Antibody Fv design against an IS110-family transposase

A lysine on a helix, just past a short loop, sits amid the site this antibody Fv covers on an IS116/IS110/IS902 family transposase from Alphaproteobacteria. The target sequence may be one domain of the protein. All structures and binding outcomes here are computed predictions, and none comes from an assay.

Target: MGPARYTKCRTLPLRHILFQAALVAAHHNPILKAFAQRLRDAGKPHKVIITAVARKLITIVDALCKARKTWGLQVA

Starting design: VH: EVQLQQSGGELAKPGASVKMSCKSSGYLFDYDEIHWAKQAAGAGLEWIGYIAYYNGDTAYNAAFKGKATLAADKSSSTAYMAAAALTSEDSAVYYCARSGIFYIDYWGQGTTLTVSS VL: DVLMTQAPLTLPVSLGDQASISCRSSQALVDDFGDTYLEWYLQKPGQSPALLIYKGYNRYSGVPDRFSGSGSGTDFTLKISRVEAEDLGVYYCFQSFYGPLTFGGGTKLEIK

This is the structural model for those sequences.
């Protein structure tokens, strides 16, 4: 699978900042809170849940960066 | 780097309660957890539970629910475990341990609890 | 609860031997993204446990390269390529994928 279209847009925060954001999102973002709750209902420990939320945040950031990069590549 | 300093050993009578402390040095992130484990003499490690610094949430091994109570004081970077209604079966070394993002990586030196028979 | 079964319970070795310690979990410890929630700890005599291997396969900082973790899903192995005296003690596997978190019963590595 060709990686390159996202890589320049994949500026991720430092690991600790990402996991702090994941902690906050798991409690306060309606979509990610619901996702976190499904994992809690499945018996997953807190750290497993926060790791999964962090991965969803990375996916969202990548999608947003891709949308901006695609827009920025349009010639005026 | 984190170091965990646990309170000194305890000698208790059956039926008493004890409260142990676990002081962290170094920076603790909100996502950090303090885990507790029991090791009776000659036995393996048994997970008691954890407390999350973000909001004080706890999770317990069912075997210790009602026996152990976990608390944390984020301002002093100190976690606590209280154990009630002690019996000789509670005699053990009790460890605290820090979990960062993924795994438990730092352990305290242990607190020895001896409950006289 | 996830049962963690270690074998052998006691492993007598001569210095310089290879040692191999098995850990089997009653449930798979890998998530949808391929991360494995299994750690190995060494508790040397009179000491607290110390982390050796995290996420099934990765040596923790400062751990000698004679230690390696391998396995998949439910079957995990810790290998020591050339046992040294400082490696003696009790080895525990540990899972953190399901609550309650559980340790294996331990494997005591000792001189025969």
């Amino acid at each position: 699978m060709g990686p390159a279209r996202y890589t320049k847009c994949r500026t991720l925060p430092l690991r600790h900042i990402l996991f702090q954001a994941a902690l906050v999102a798991a409690h306060h973002n309606p979509i990610l809170k619901a996702f976190a709750q499904r994992l809690r209902d499945a018996g997953k420990p807190h750290k497993v849940i926060i790791t999964a939320v962090a991965r969803k945040l990375i996916t969202i950031v990548d999608a947003l960066c891709k949308a901006r990069k695609t827009w920025g590549l349009q010639v005026a | 780097e984190v170091q965990l300093q646990q309170s000194g050993g305890e000698l208790a009578k059956p039926g008493a309660s004890v409260k142990m402390s676990c002081k962290s040095s170094g920076y603790l992130f909100d996502y950090d957890e303090i885990h507790w484990a029991k090791q009776a003499a000659g036995a393996g490690l048994e997970w008691i539970g954890y407390i999350a610094y973000y909001n004080g949430d706890t999770a317990y091994n069912a075997a210790f629910k009602g026996k152990a109570t976990l608390a944390a004081d984020k301002s002093s970077s100190t976690a606590y475990m209280a154990a009630a209604a002690l019996t000789s079966e509670d005699s053990a070394v009790y460890y605290c341990a820090r979990s960062g993002i993924f795994y438990i990586d730092y352990w305290g030196q242990g607190t020895t609890l001896t409950v006289s028979s | 609860d996830v049962l963690m079964t270690q074998a052998p319970l006691t492993l007598p070795v001569s210095l310089g031997d290879q040692a191999s310690i098995s850990c089997r979990s009653s449930q798979a410890l890998v998530d949808d993204f391929g991360d494995t929630y299994l750690e190995w700890y060494l508790q040397k005599p009179g000491q607290s446990p110390a982390l050796l291997i995290y996420k099934g396969y990765n040596r923790y900082s400062g751990v000698p390269d004679r230690f390696s973790g391998s396995g998949s899903g439910t079957d995990f192995t810790l290998k020591i390529s050339r046992v040294e005296a400082e490696d003696l003690g009790v080895y525990y596997c540990f899972q953190s994928f399901y609550g309650p978190l559980t340790f294996g019963g331990g494997t005591k590595l000792e001189i025969k």

Numbering is sequential along each chain. Binder residues are marked heavy or light, and the lysine is target K47. Each variant is made from, and compared with, the best design so far.

The first variant is heavy Y31K + light Y37R + light L101W. Heavy Y31 in CDR-H1 touches target H16, F19, Q20 and K47, light Y37 lies against target V48, and light L101 against target P45. In this binder, the mutations greatly reduce predicted binding. No reliable pose emerges. Added positive charge may suit this basic site poorly, but no single mutation can be blamed.

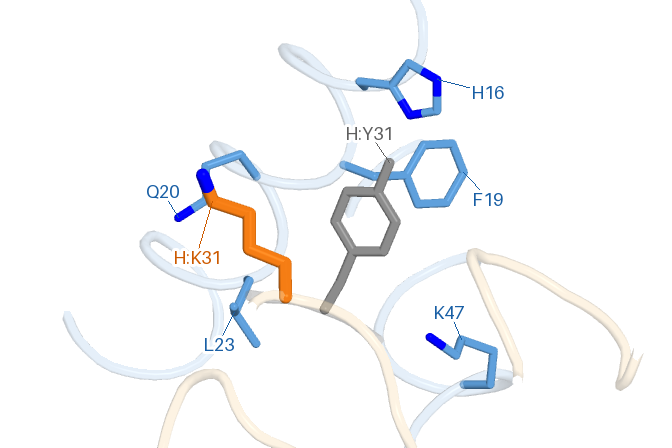
Heavy Y31K overlaid on the earlier pose near target H16, F19, Q20 and K47, with the old side chain gray, the new one orange and the target blue. The close-ups each come from a single predicted structure, whose polar contacts are dashed; the discussion ignores those that don't recur across predictions.

Heavy D30L replaces a CDR-H1 aspartate that hydrogen-bonds to target Q20. The binder ends up binding about as well as before in the prediction, and the aspartate stays. Leucine rests on target L23 instead, so a hydrophobic contact may offset the lost bond.

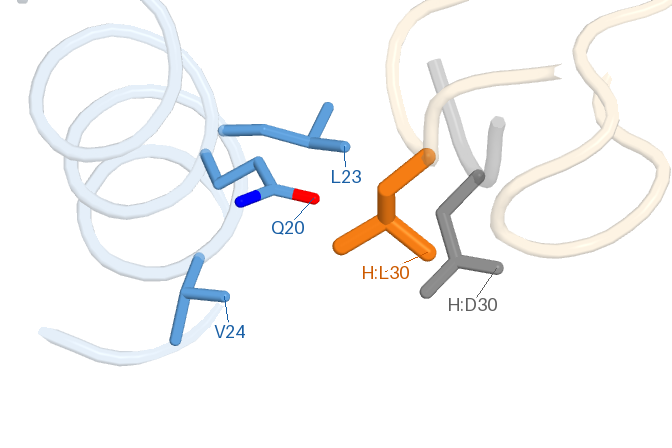
Heavy D30L with target Q20, L23 and V24.

Heavy G100S alters a CDR-H3 glycine whose backbone hydrogen-bonds to target K47. The predicted result is a gain, and the mutation is kept. The bond persists, heavy I101 gains contact with target K47 and I50, and heavy A52 with target H46, while heavy Y31 loses its backbone bond to K47. Serine, being less flexible, may steady the loop.

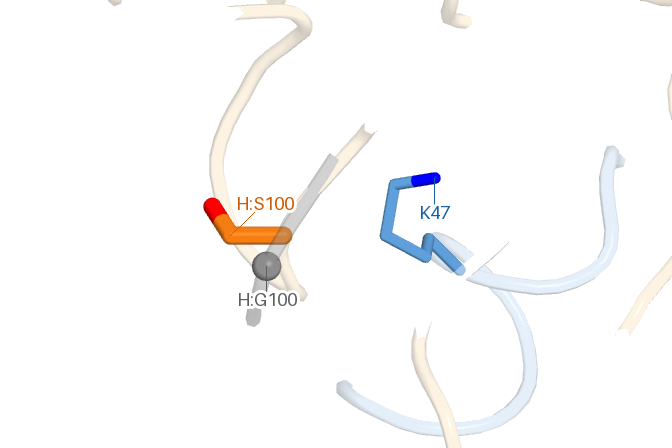
Heavy G100S with target K47.

Light D31Y replaces a CDR-L1 aspartate that forms a salt bridge with target R55. It makes predicted binding much weaker, and the model finds no convincing pose. The charge pair is gone, but fitting a bulky ring here may be the greater problem.

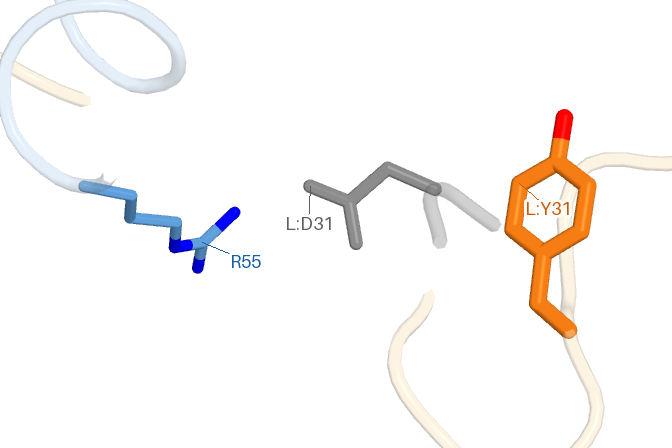
Light D31Y overlaid on the earlier pose near target R55.

The binder is next changed by light F97V, at a CDR-L3 ring lying against target K44 and V48. What follows is impaired binding in the model. Valine only grazes these residues, and light Y98 loses its contact with K44. The shorter side chain probably cannot fill the ring's space.

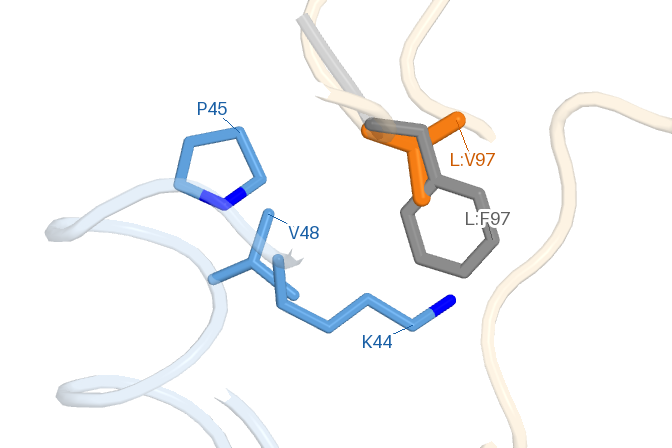
Light F97V with target K44, P45 and V48.

Light Y98Q replaces the neighboring tyrosine, which leans on target K44. This variant is predicted to bind the target better and is carried forward. Glutamine hydrogen-bonds to K44 and the backbone of target A42, and touches target G43. Elsewhere, heavy N55 bonds to target H27 and light E39 pairs with target K47. A flexible amide seems to suit the polar groups around this loop.

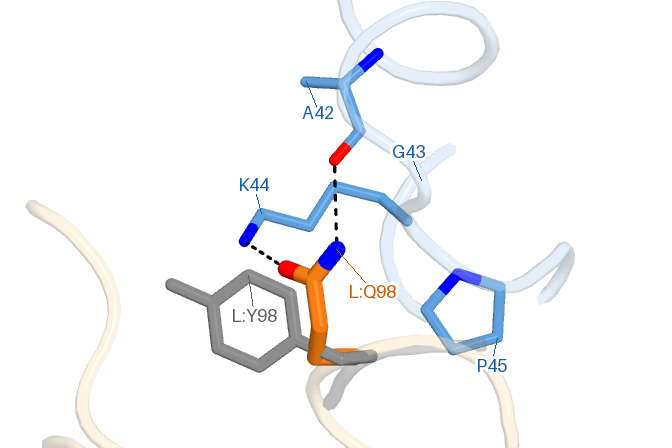
Light Y98Q with target A42, G43, K44 and P45.

Heavy S99E alters a CDR-H3 serine that just brushes target K47. In this binder, it sharply reduces predicted binding. Glutamate presses against K47 without forming a salt bridge, and heavy E33, A52 and N55 lose contacts with target K47, H46 and H27 respectively. The longer side chain probably crowds the lysine and shifts the heavy chain.

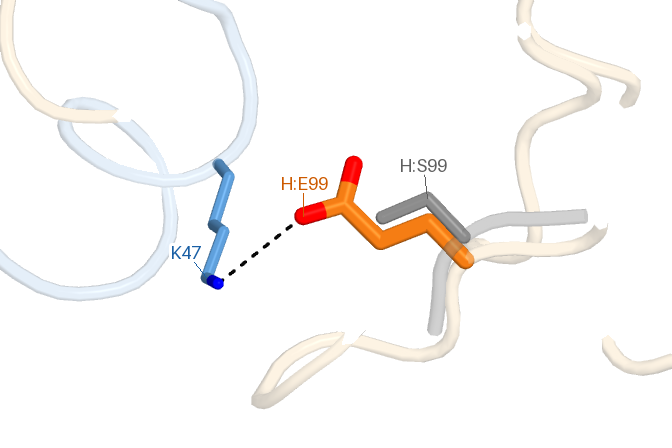
Heavy S99E with target K47.

Heavy S99E + heavy I101Y + light F97Y combines that mutation with changes to an isoleucine touching target F19, K47 and I50 and the ring on target K44 and V48. The binder ends up binding far worse in the model. Heavy Y101 meets target R15 and F19 but neither K47 nor I50, while light Y97 keeps the ring's contacts. Heavy S99E could account for the loss by itself.

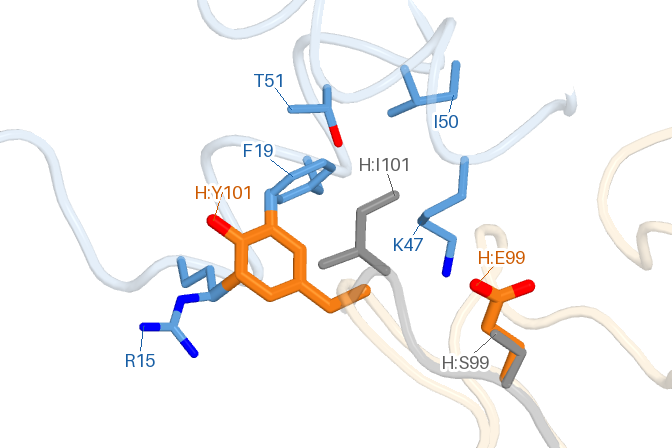
Heavy I101Y + heavy S99E with target R15, F19, K47 and I50.

In heavy Y31F + light S96D + light F97Y, the old residues respectively lie on target H16, F19 and Q20, hydrogen-bond to target K47, and touch target K44 and V48. The predicted result is parity with the best design so far, and none is kept. Both rings retain their contacts, and light D96 forms a salt bridge with K47. Trading one polar link for another may add little.

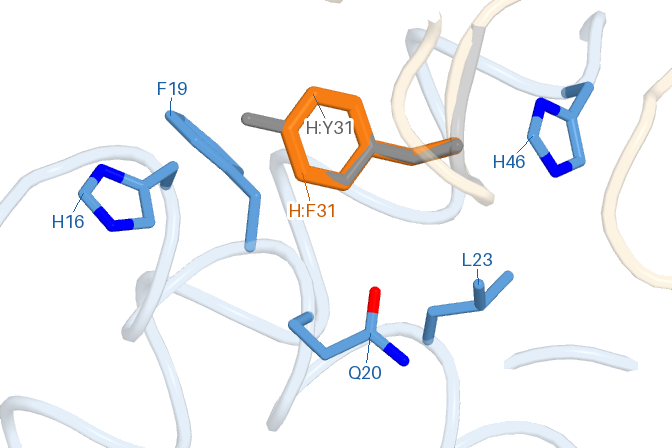
Heavy Y31F with target H16, F19 and Q20.

Heavy D30E lengthens the aspartate bonded to target Q20. It makes computed binding weaker. Glutamate touches Q20 without the hydrogen bond, and heavy E33, Y54 and N55 lose bonds to target H46, H28 and H27. Since leucine is tolerated here, the likelier cause is this wider disturbance, with no hydrophobic contact in return.

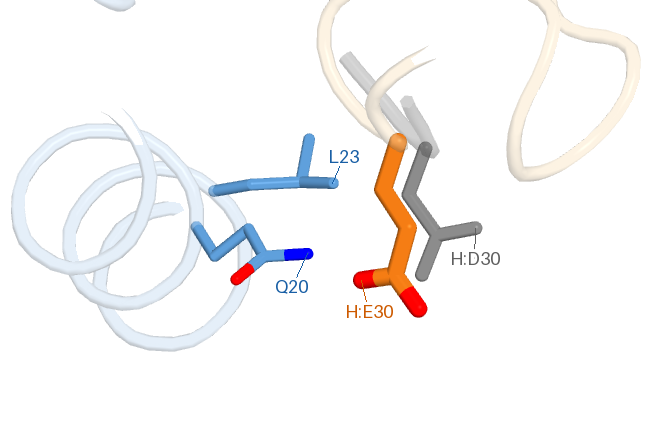
Heavy D30E with target Q20 and L23.

The binder is then changed by heavy F102L + light F97L + light G99D. The rings cover target R15 and F19, and K44 and V48, respectively, and the glycine shares a backbone hydrogen bond with target G43. Severe impairment of predicted binding follows, with no dependable pose. Losing both rings may remove too much packing, though the aspartate could also contribute.

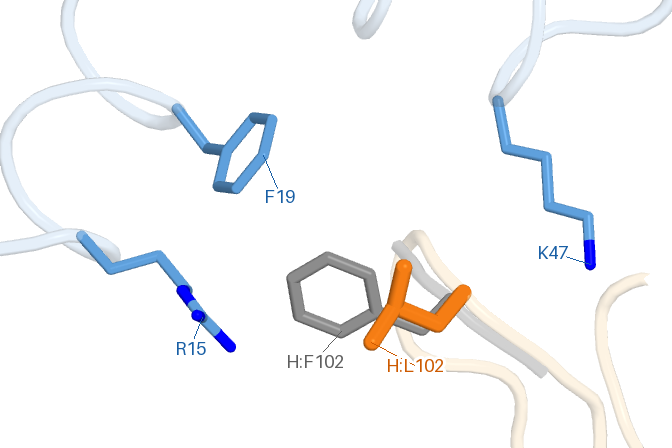
Heavy F102L overlaid on the earlier pose near target R15, F19 and K47.

Light F33A + light F97Y + light G99I alters a CDR-L1 ring on target R55, the ring on target K44 and V48, and the glycine bonded to target G43. The variant is predicted to bind better, and all three mutations are kept. Light A33 and Y97 retain those contacts. Light I99 keeps the backbone bond and adds packing on target G43, K44 and P45, while light E39 loses its salt bridge to K47. The added packing plausibly helps, but no mutation is isolated.

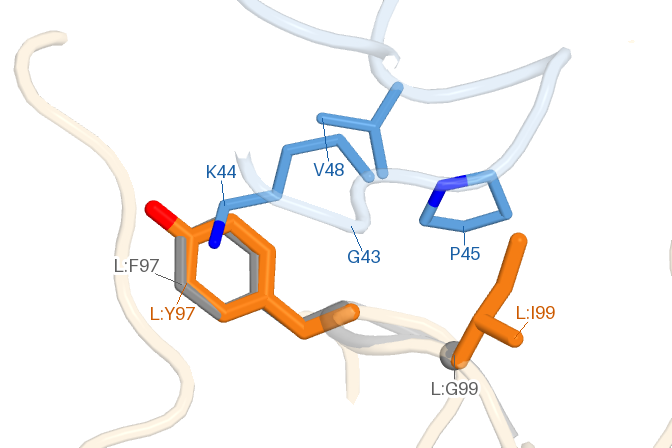
Light F97Y + light G99I with target G43, K44, P45 and V48.

Next is heavy Y50W + heavy S100F + light D35G. Heavy Y50 in CDR-H2 lies on target P45 and H46 and bonds to the H46 backbone, heavy S100 now grazes target K47, and light D35 pairs with target R55. In this binder, the set greatly reduces predicted binding and leaves no credible pose. Crowding near H46 and K47, the lost salt bridge, or both could be responsible.

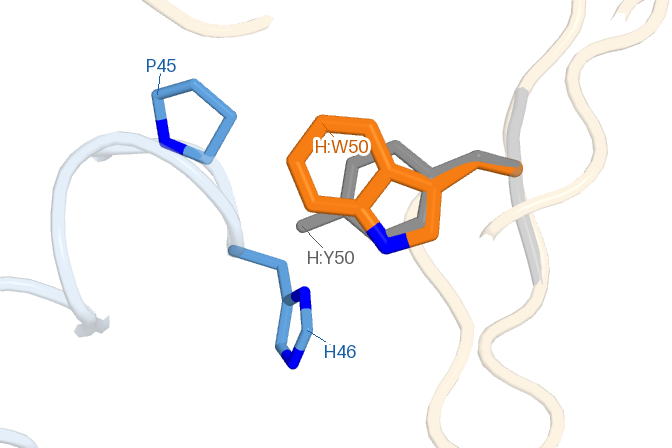
Heavy Y50W overlaid on the earlier pose near target P45 and H46.

As for heavy N55D, at a CDR-H2 asparagine hydrogen-bonded to target H27, the binder is expected to bind about as well as before, and the asparagine stays. The similarly shaped aspartate keeps the bond and also packs against H27, so the charge seems to matter little.

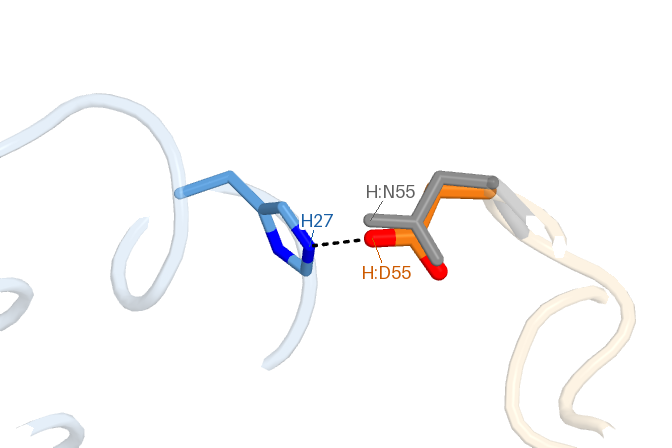
Heavy N55D with target H27.

Heavy E33D + heavy A52G + light A33Y changes a glutamate bonded to target H46 and the K47 backbone, an alanine touching H46, and an alanine touching target R55. Predicted binding is on a par with the best design so far, which stands. Heavy D33 holds H46 but loses K47, heavy G52 has no lasting contact, and light Y33 rests on R55. The lost contacts may be minor, or the new ring may compensate.

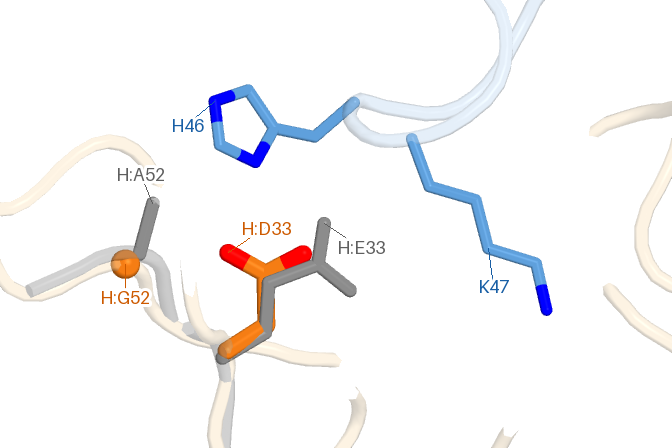
Heavy E33D + heavy A52G with target H46 and K47.

Light I99K replaces the isoleucine lying along target G43, K44 and P45. It makes predicted binding no different and is not adopted. Lysine preserves the packing and the backbone bond, probably because its carbon chain can stand in for isoleucine.

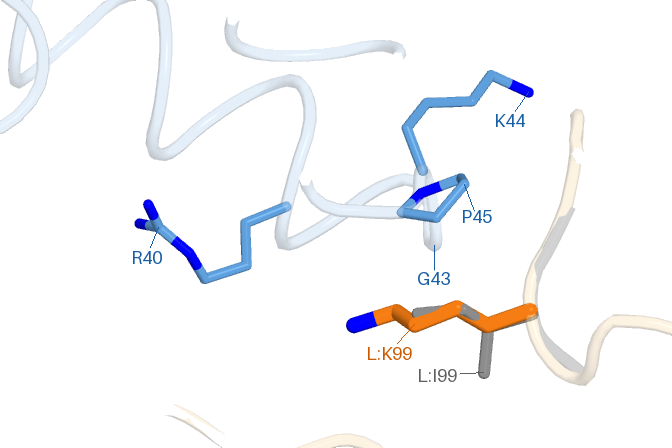
Light I99K with target R40, G43, K44 and P45.

Heavy D57E + light D31Q + light I99V alters an aspartate skimming target H27, an aspartate paired with target R55, and the same isoleucine. No net effect on predicted binding follows, and none is kept. Heavy E57 forms a salt bridge with target R40, light Q31 loses the one with R55, and light V99 keeps G43 and P45 but not K44. One charge pair may offset the other, and the light D31 bridge appears dispensable in this setting.

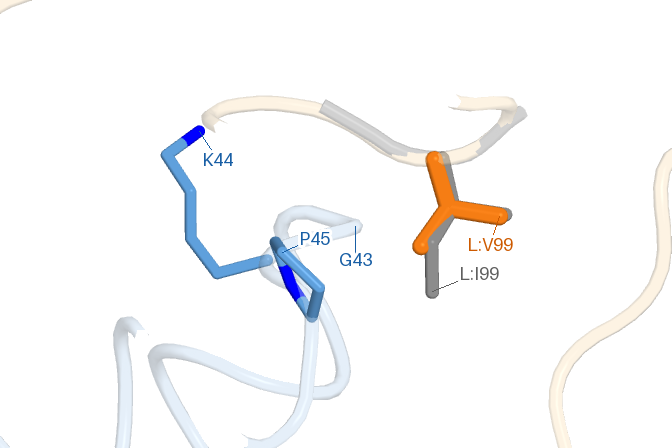
Light I99V with target G43, K44 and P45.

The best design overall carries heavy G100S + light F33A + light F97Y + light Y98Q + light G99I. It is predicted to bind far better than the starting design, with moderate confidence in the modelled interface.

Final design: VH: EVQLQQSGGELAKPGASVKMSCKSSGYLFDYDEIHWAKQAAGAGLEWIGYIAYYNGDTAYNAAFKGKATLAADKSSSTAYMAAAALTSEDSAVYYCARSSIFYIDYWGQGTTLTVSS VL: DVLMTQAPLTLPVSLGDQASISCRSSQALVDDAGDTYLEWYLQKPGQSPALLIYKGYNRYSGVPDRFSGSGSGTDFTLKISRVEAEDLGVYYCFQSYQIPLTFGGGTKLEIK

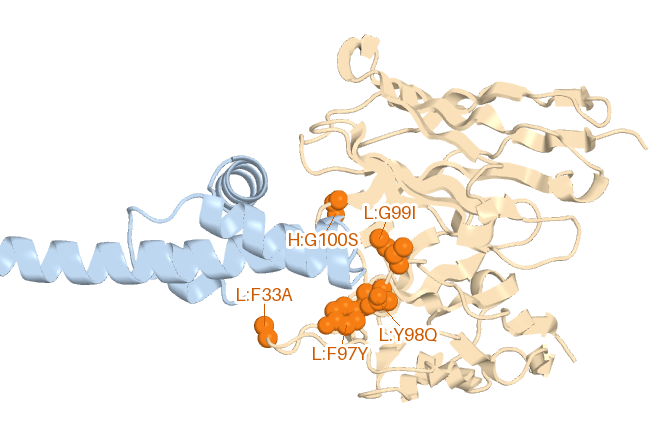
The final complex, with the target pale blue, the binder pale orange and side chains that differ from the start as orange spheres.

Along target A42 to V48, the predictions favor an aromatic ring at light 97, glutamine at light 98, and a side chain at light 99 that packs on the loop while its backbone bonds to G43. Around target H46 and K47, they favor serine at heavy 99 and 100, with an acid at heavy 33 and tyrosine at heavy 50 holding H46.

The favored design also covers target F19 with heavy Y31, I101 and F102, reaches target H27 and H28 through heavy Y54 and N55, and pairs light D31 and D35 with target R55, though several of these are never tested alone. The predictions argue against valine at light 97, tyrosine at light 31, and glutamate at heavy 30 or 99. Although the site is basic, adding an acid brings no predicted gain in any variant, so fit appears to count for more than charge.